# Fitting a nanobody to a nuclear transport factor 2 family protein

How can a binder cover exposed hydrophobic side chains while accommodating the acidic groups beside them? This site, on a nuclear transport factor 2 family protein from a Gemmatimonadota bacterium, poses that problem: a glutamate-rich helix lies beside strands bearing leucines and aromatic rings.

Target sequence: MKRPMDCTEPAAVFRRLYELISGPAEQERDWAAVRDLFDPDALLHSELTLPDGSHQSGTWSVDEFCEAAAEEYRQSGFWEREVACRAECFGDIAQVWSTYESRVGSPASAPAGRGVNAVHLLRREGSWRIVSVIFQLERGTDGIPSAYLPGQGAG

Starting nanobody: QVQLVESGGGLVQAGGSLRLSCAASERHGFFLIEGWFRQAPGKEREFVAAINLLEDSTDYADSVKGRFTISRDNNKNTISLQMNSLKPEDTAVYYCAAGRFGYVARPLEGYAHWGQGTQVTVSS

This is the structural model for those sequences.
Amino acid sequence: MKRPMDCTEPAAVFRRLYELISGPAEQERDWAAVRDLFDPDALLHSELTLPDGSHQSGTWSVDEFCEAAAEEYRQSGFWEREVACRAECFGDIAQVWSTYESRVGSPASAPAGRGVNAVHLLRREGSWRIVSVIFQLERGTDGIPSAYLPGQGAG
Amino acid sequence: QVQLVESGGGLVQAGGSLRLSCAASERHGFFLIEGWFRQAPGKEREFVAAINLLEDSTDYADSVKGRFTISRDNNKNTISLQMNSLKPEDTAVYYCAAGRFGYVARPLEGYAHWGQGTQVTVSS
């Protein structure tokens, strides 16, 4: 009866992150609620090679992510939303490929950028928690494939 | 915490040159746009120049185009502003700034981190 590909619940957990971090600079986000989406030992990671061949990478704990984001969001309003989602799950494991757009200053602004979050989640004691996020911003030379944009097999 | 520190400001005669530098004390998060803004007394802070690290491209305010050059030292994480043919109208406090959104170069909202500023004074 239950299909392996019905991943609405774990996908919704990650989508909630975008909602929690979005808002004007005057609005302190509910960082406790943000932390509650994650396993305590979760890590966020990004790796980006710039056009000149130089390299930016980072690995953050959930606390480090929240602290850095809080500092940044106090400077400017920040809004981020999911524009496409692909999810797969089996039993108590799930993976989500979430395409996002970011805006700064105003939610009516043109998009400031977009990228992809590659997310793993686990279900423990009836709750889905984010275990890892690997993410990358879209570059002008590496467009997001159409399979990860709206209207292309998004699940 | 990221701290940006400007240096190289000072007093110079019209027609002269200065080179400003901006160093980050530590890397925390990714900077994909780095830029310079300035603020003259009684005026709003205005865009001067930016480098989009994601596209390896530069942008300049019309008032400085051809006279100012922004550059980045990839090994030291420093951004510089070479200012030539300086005019009294260039007198201002110059601020370096950094942000994560390479395509949001001109408005202040694209930049989450700011230096304390360095004074540039161009005498007649």

All structures and binding changes here are computed, not measured. Numbering runs sequentially along each chain, without an antibody scheme. Mutations are always in the binder, and each mutant is built on and compared with the reference, the best design so far.

## 1. Gly29Ser and Tyr111Thr

What happens with Gly29Ser in CDR1 and Tyr111Thr in CDR3? Predicted binding is greatly reduced, and the starting design remains the reference. Gly29 only grazes target Trp60, as Tyr111 does target Ser76. These slight contacts do not explain the loss, and the mutant cannot be placed reliably.

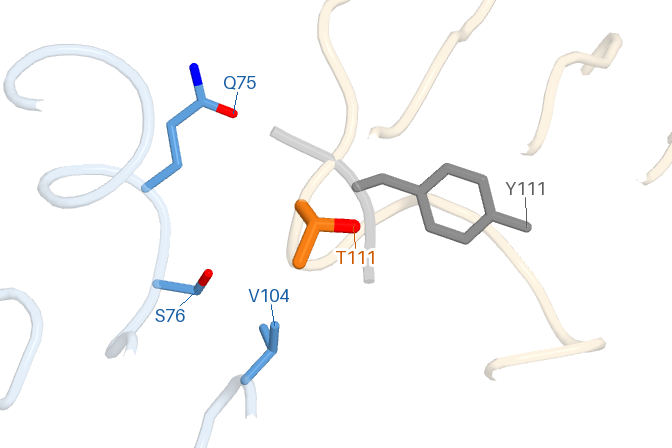
Tyr111Thr near target Gln75, Ser76 and Val104, with the old side chain gray, the new one orange and target residues blue. Dashes in these pictures mark polar contacts in a single prediction; the text goes by what most predictions agree on, which may be fewer bonds.

## 2. Gly110Ser

How does Gly110Ser in CDR3 fare? It gives a better predicted binder, which becomes the reference. Glycine brushes target Val104, whereas serine has no consistent partner. Elsewhere, binder Arg100 gains contact with target Trp60 and a backbone hydrogen bond to Glu72, while contacts from binder Val104 to target Ala112 and binder Glu109 to target Gly105 disappear. Serine is less flexible than glycine, so it may act by shaping the loop.

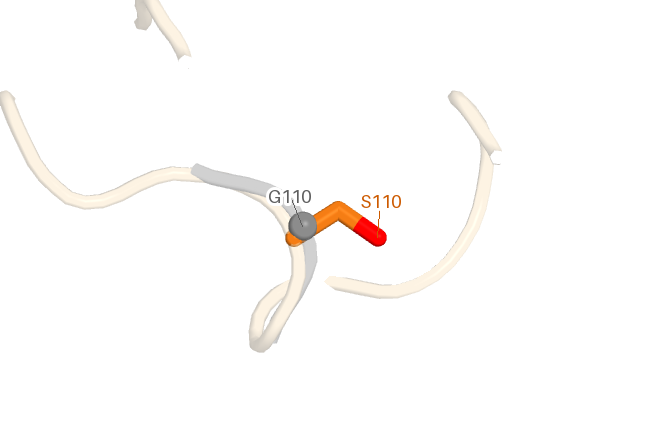
Gly110Ser, with the old binder laid onto the new pose and no target residue close enough to draw.

## 3. Phe101Tyr

What does adding a hydroxyl in CDR3 through Phe101Tyr do? Predicted binding is sharply reduced, so phenylalanine stays. In the reference it lies against Ala69, Glu72 and Tyr73 of the target helix, with a backbone hydrogen bond to Glu72. Tyrosine meets Glu72 and Phe78 in a shifted pose without that bond. The hydroxyl is probably hard to accommodate where the ring sat.

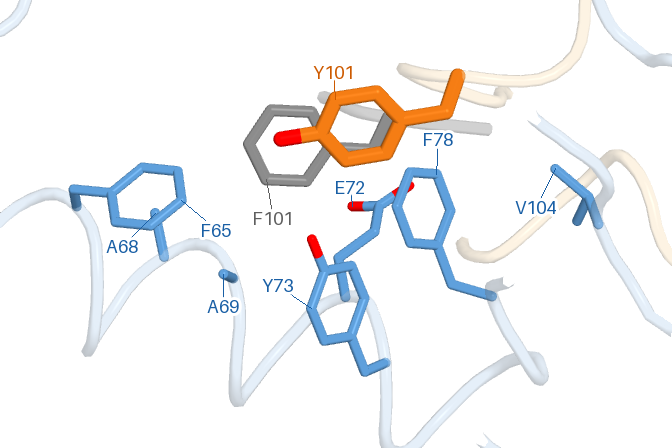
Phe101Tyr among target Ala69, Glu72, Tyr73 and Phe78.

## 4. Gly102Asn and Tyr103Phe

What follows from pairing Gly102Asn with Tyr103Phe in CDR3? Predicted binding is improved, and both are carried forward. Gly102 skims target Glu72, whereas asparagine rests against Val104. The ring at 103 keeps target Ser102, Ala112 and Leu137 and trades Val104 for Gly113, while binder Phe101 gains target Phe65. Removing the hydroxyl may suit this largely nonpolar patch, but neither mutation is tested alone.

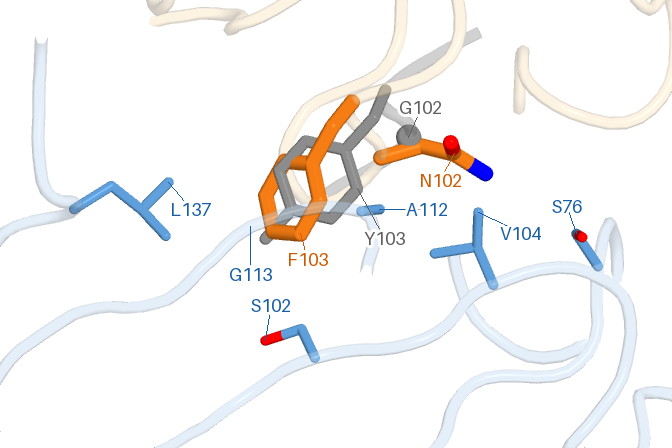
Tyr103Phe and Gly102Asn beside target Ser102, Val104, Ala112, Gly113 and Leu137.

## 5. Phe30Tyr and Phe101Asn

How do Phe30Tyr in CDR1 and Phe101Asn act together? The mutant is a poorer predicted binder and is dropped. Residue 30 keeps target Ser46, Leu48 and Gln56 but exchanges Ser57 for Leu137. Asn101 meets only target Phe78, giving up Phe65, Ala68, Ala69 and Glu72. Losing the helix contacts is a plausible cause, though either mutation could contribute.

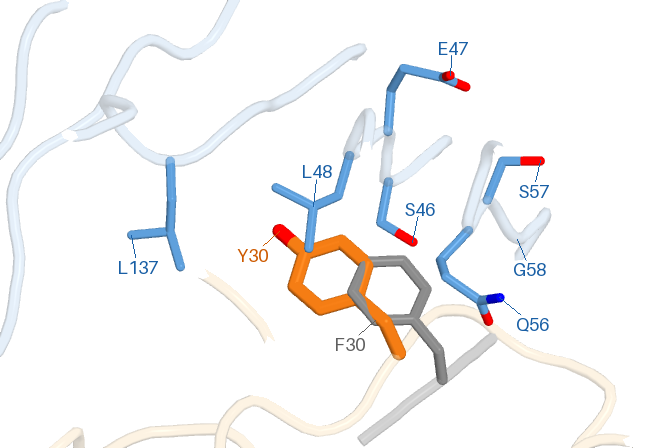
Phe30Tyr near target Ser46, Leu48, Gln56, Ser57 and Leu137.

## 6. Gly99Tyr

What comes of Gly99Tyr in CDR3? Predicted binding is greatly reduced, and glycine is retained. Gly99 lies just within reach of target Glu72, while the mutant has no dependable bound arrangement. A large ring may crowd the loop or disturb a backbone shape that glycine allows.

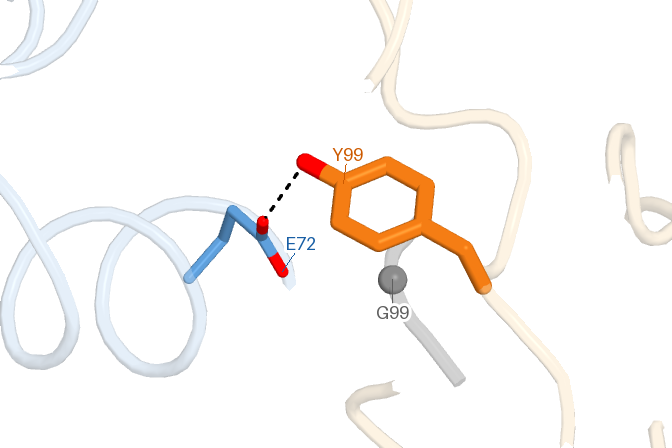
Gly99Tyr beside target Glu72.

## 7. Gly99His and Phe101Met

And Gly99His combined with Phe101Met? This is a much poorer predicted binder, so the reference stands. The mutations alter both the glycine near target Glu72 and the ring that covers the helix. The new contacts are too uncertain to read, although bulk at 99 is again a suspect.

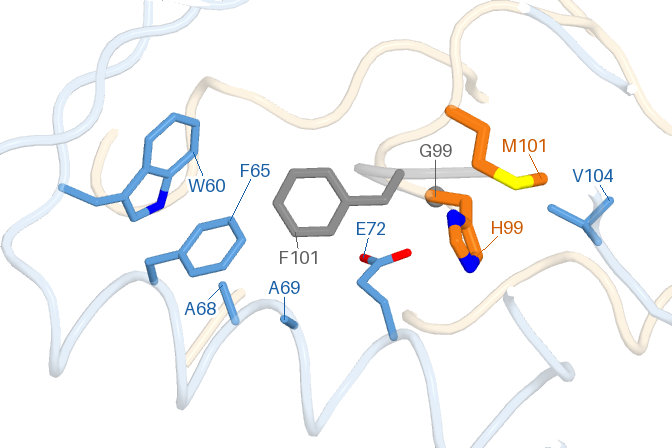
Phe101Met and Gly99His laid onto the reference pose, near target Trp60, Phe65, Ala69 and Glu72.

## 8. Leu53Val and Asn102Lys

What is the effect of Leu53Val in CDR2 with Asn102Lys? Predicted binding is strongly reduced, and neither is kept. Leu53 rests on target Leu50, which the shorter valine scarcely reaches. Lysine likewise loosens the contact of residue 102 with target Val104, and binder Phe101 loses its backbone hydrogen bond. New contacts from binder Leu54 to target Leu48 and Arg139 apparently do not compensate.

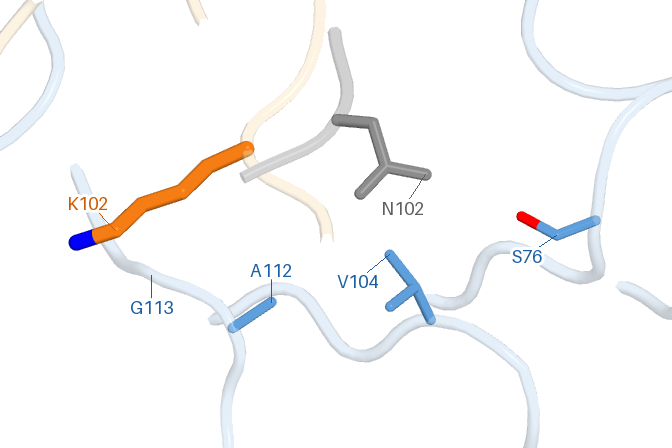
Asn102Lys near target Ser76, Val104, Ala112 and Gly113.

## 9. Phe30Met and Gly99Thr

Where do Phe30Met and Gly99Thr lead? They yield a poorer predicted binder, which is set aside. Methionine keeps target Leu48 and Gln56 but loses Ser46 and Ser57. Thr99 now hydrogen-bonds to target Glu72, and binder Asn102 to target Ser76, yet the backbone bond from binder Phe101 to Glu72 disappears. New hydrogen bonds need not repay lost packing, since polar groups must shed water to form them.

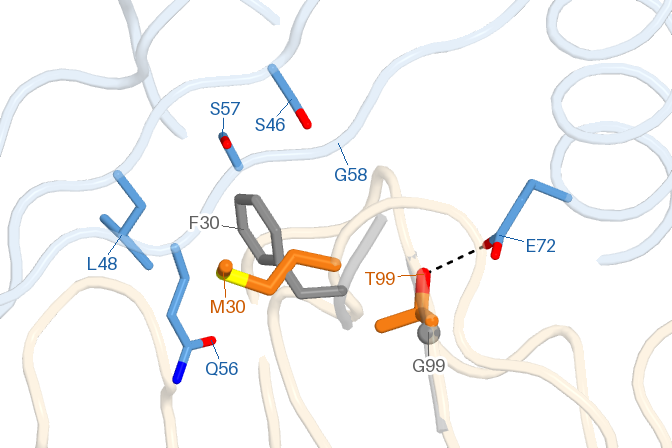
Phe30Met and Gly99Thr with target Ser46, Leu48, Gln56, Ser57 and Glu72.

## 10. Phe30Ile and Gly99Ser

How about Phe30Ile with Gly99Ser? Predicted binding is reduced, leaving the reference in place. Serine adds a hydrogen bond to target Glu72, but isoleucine, like methionine, misses Ser46 and Ser57. A flat ring may span these strands better, although a cost from replacing Gly99 fits equally well.

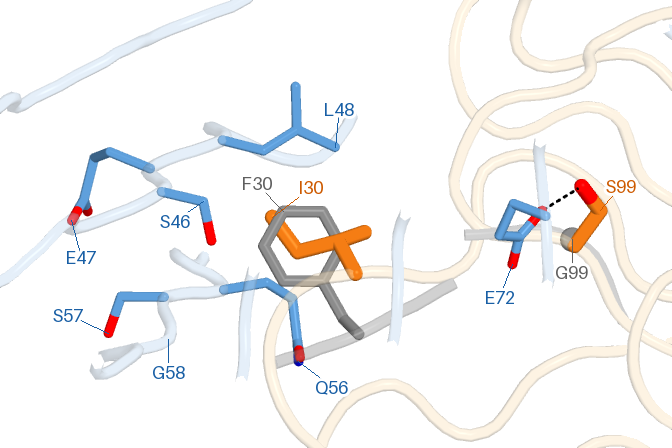
Phe30Ile and Gly99Ser with target Ser46, Leu48, Gln56, Ser57 and Glu72.

## 11. Leu53Val and Phe103Asp

What do Leu53Val and Phe103Asp produce? The result is a far poorer predicted binder, and both are discarded. Phe103 sits against target Ser102, Ala112, Gly113 and Leu137, whereas aspartate only skirts Ala112, Gly113 and Glu138. A carboxylate probably suits neither the nonpolar surface nor the nearby glutamate. Valine also loosens contact with target Leu50, so the cost may be shared.

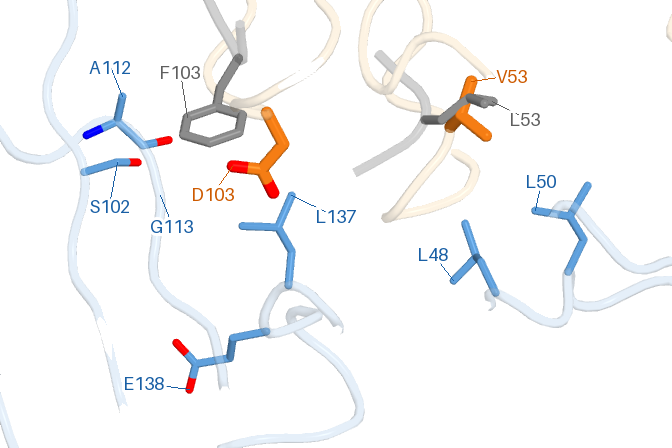
Phe103Asp and Leu53Val with target Leu50, Ala112, Gly113, Leu137 and Glu138.

## 12. His28Lys and Arg100Met

What results from His28Lys in CDR1 and Arg100Met in CDR3? Predicted binding is improved, making this mutant the reference. Histidine hydrogen-bonds to target Glu64 and the Thr59 backbone. Lysine instead forms a salt bridge with Glu64, still lying against Trp60.

Met100 preserves arginine's packing and backbone hydrogen bond with target Glu72, neither of which requires a charge. Binder Phe101 also gains target Trp60 and Tyr73, and binder Leu54 gains target Arg139. The benefit cannot be assigned to either mutation alone.

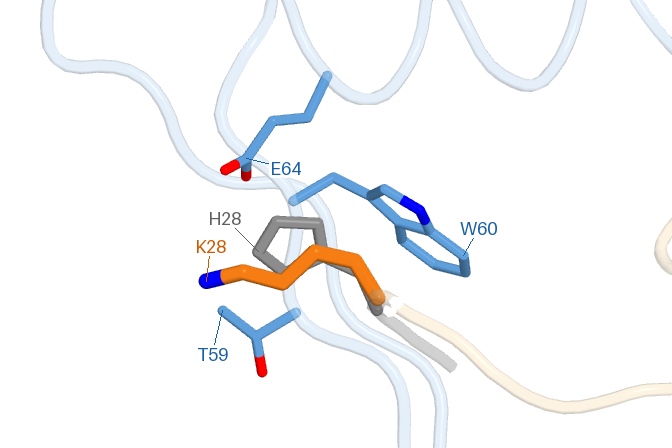
His28Lys beside target Thr59, Trp60 and Glu64.

## 13. Phe101Leu

What does Phe101Leu do by itself? Predicted binding is greatly reduced, so the ring stays. Phenylalanine contacts target Trp60, Phe65, Ala69, Glu72 and Tyr73. Leucine keeps Glu72 and Tyr73 and adds Phe78, but loses the rest along with the backbone hydrogen bond. Hydrophobicity alone seems insufficient in this aromatic neighborhood.

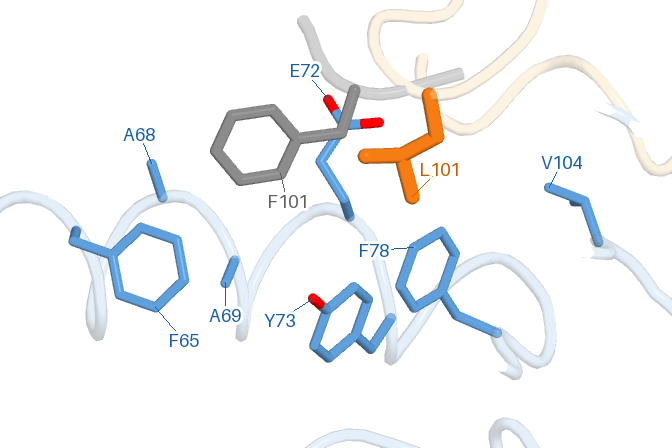
Phe101Leu among target Phe65, Ala69, Glu72, Tyr73 and Phe78.

## 14. Phe101Leu and Glu109Lys

What if Glu109Lys in CDR3 accompanies Phe101Leu? The mutant is a much poorer predicted binder than the reference and is not kept. Leucine again misses target Trp60, Phe65 and Ala69. Residue 109 only brushes target Gln75 and Ser76 with either charge, so the reversal supplies no new partner.

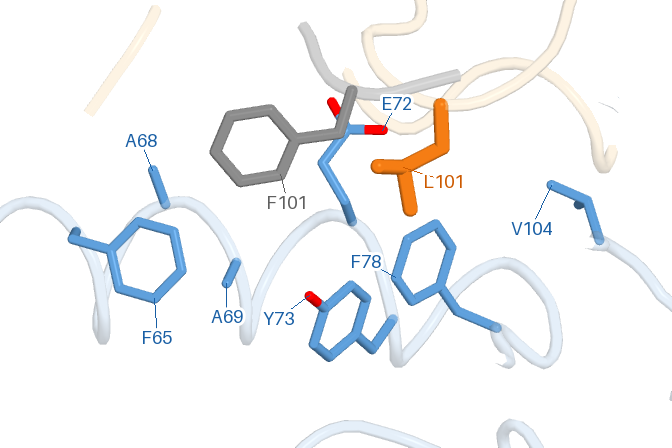
Phe101Leu near target Phe65, Ala69, Glu72, Tyr73 and Phe78.

## 15. Ser110Gly

How does the reversion Ser110Gly behave in this background? Predicted binding is reduced, and serine remains. Glycine regains a faint contact with target Val104, while binder Phe101 trades target Tyr73 for Ala68. Because serine has no steady partner, this again suggests an effect on loop shape.

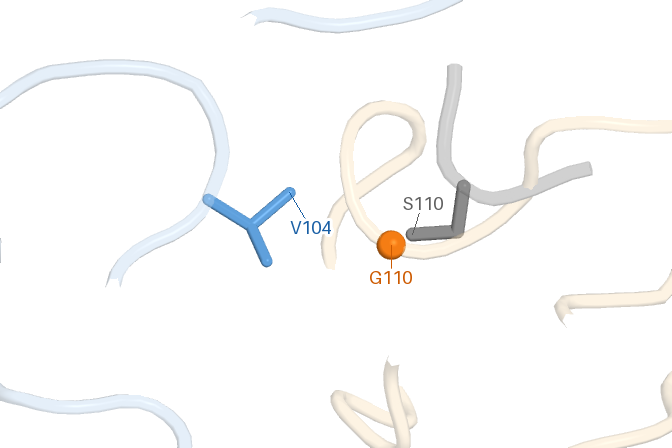
Ser110Gly near target Val104.

## 16. Asp56Gly and Phe101Leu

What happens when Asp56Gly in CDR2 joins Phe101Leu? Predicted binding is sharply reduced, and the reference holds. Glycine gives up most of aspartate's contact with target Pro51, and leucine again covers only target Glu72, Tyr73 and Phe78. Phe101Leu is costly alone, so the contribution of Asp56Gly is unclear.

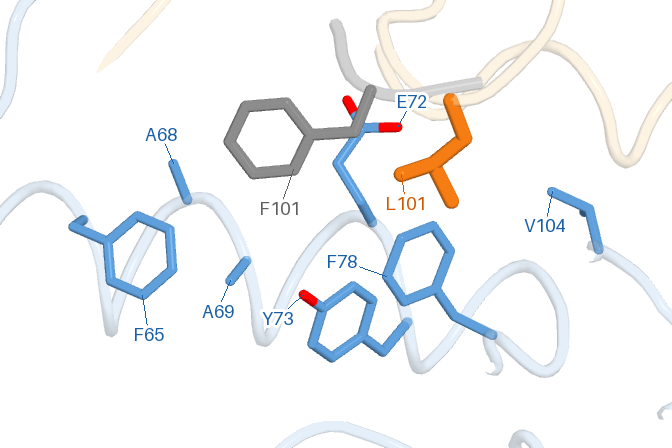
Phe101Leu beside target Phe65, Ala69, Glu72, Tyr73 and Phe78.

## What this target wants

The best design is mutant 12, carrying His28Lys, Arg100Met, Gly102Asn, Tyr103Phe and Gly110Ser. It is a far better predicted binder than the start, with an interface modelled at moderate confidence.

Final nanobody: QVQLVESGGGLVQAGGSLRLSCAASERKGFFLIEGWFRQAPGKEREFVAAINLLEDSTDYADSVKGRFTISRDNNKNTISLQMNSLKPEDTAVYYCAAGMFNFVARPLESYAHWGQGTQVTVSS

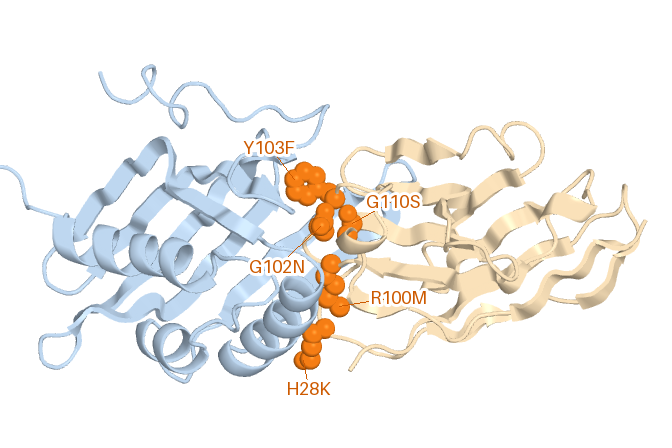
The final complex, with the target pale blue, the binder pale orange and side chains that differ from the start as orange spheres.

The predictions most clearly favor phenylalanine at binder position 101, against the target helix and Trp60, and serine over glycine at 110, probably for loop shape. Evidence from paired mutations also favors phenylalanines at 30 and 103 on the target strands, leucine at 53 against target Leu50, and asparagine at 102. Along the acidic helix, it favors lysine at 28 for target Glu64 together with methionine at 100 against target Glu72.

The predictions disfavor tyrosine or leucine at 101 and bulk at 99. Less certainly, they argue against charge at 102 or 103, a shorter side chain at 53, and giving up the ring at 30 while adding a hydrogen bond at 99.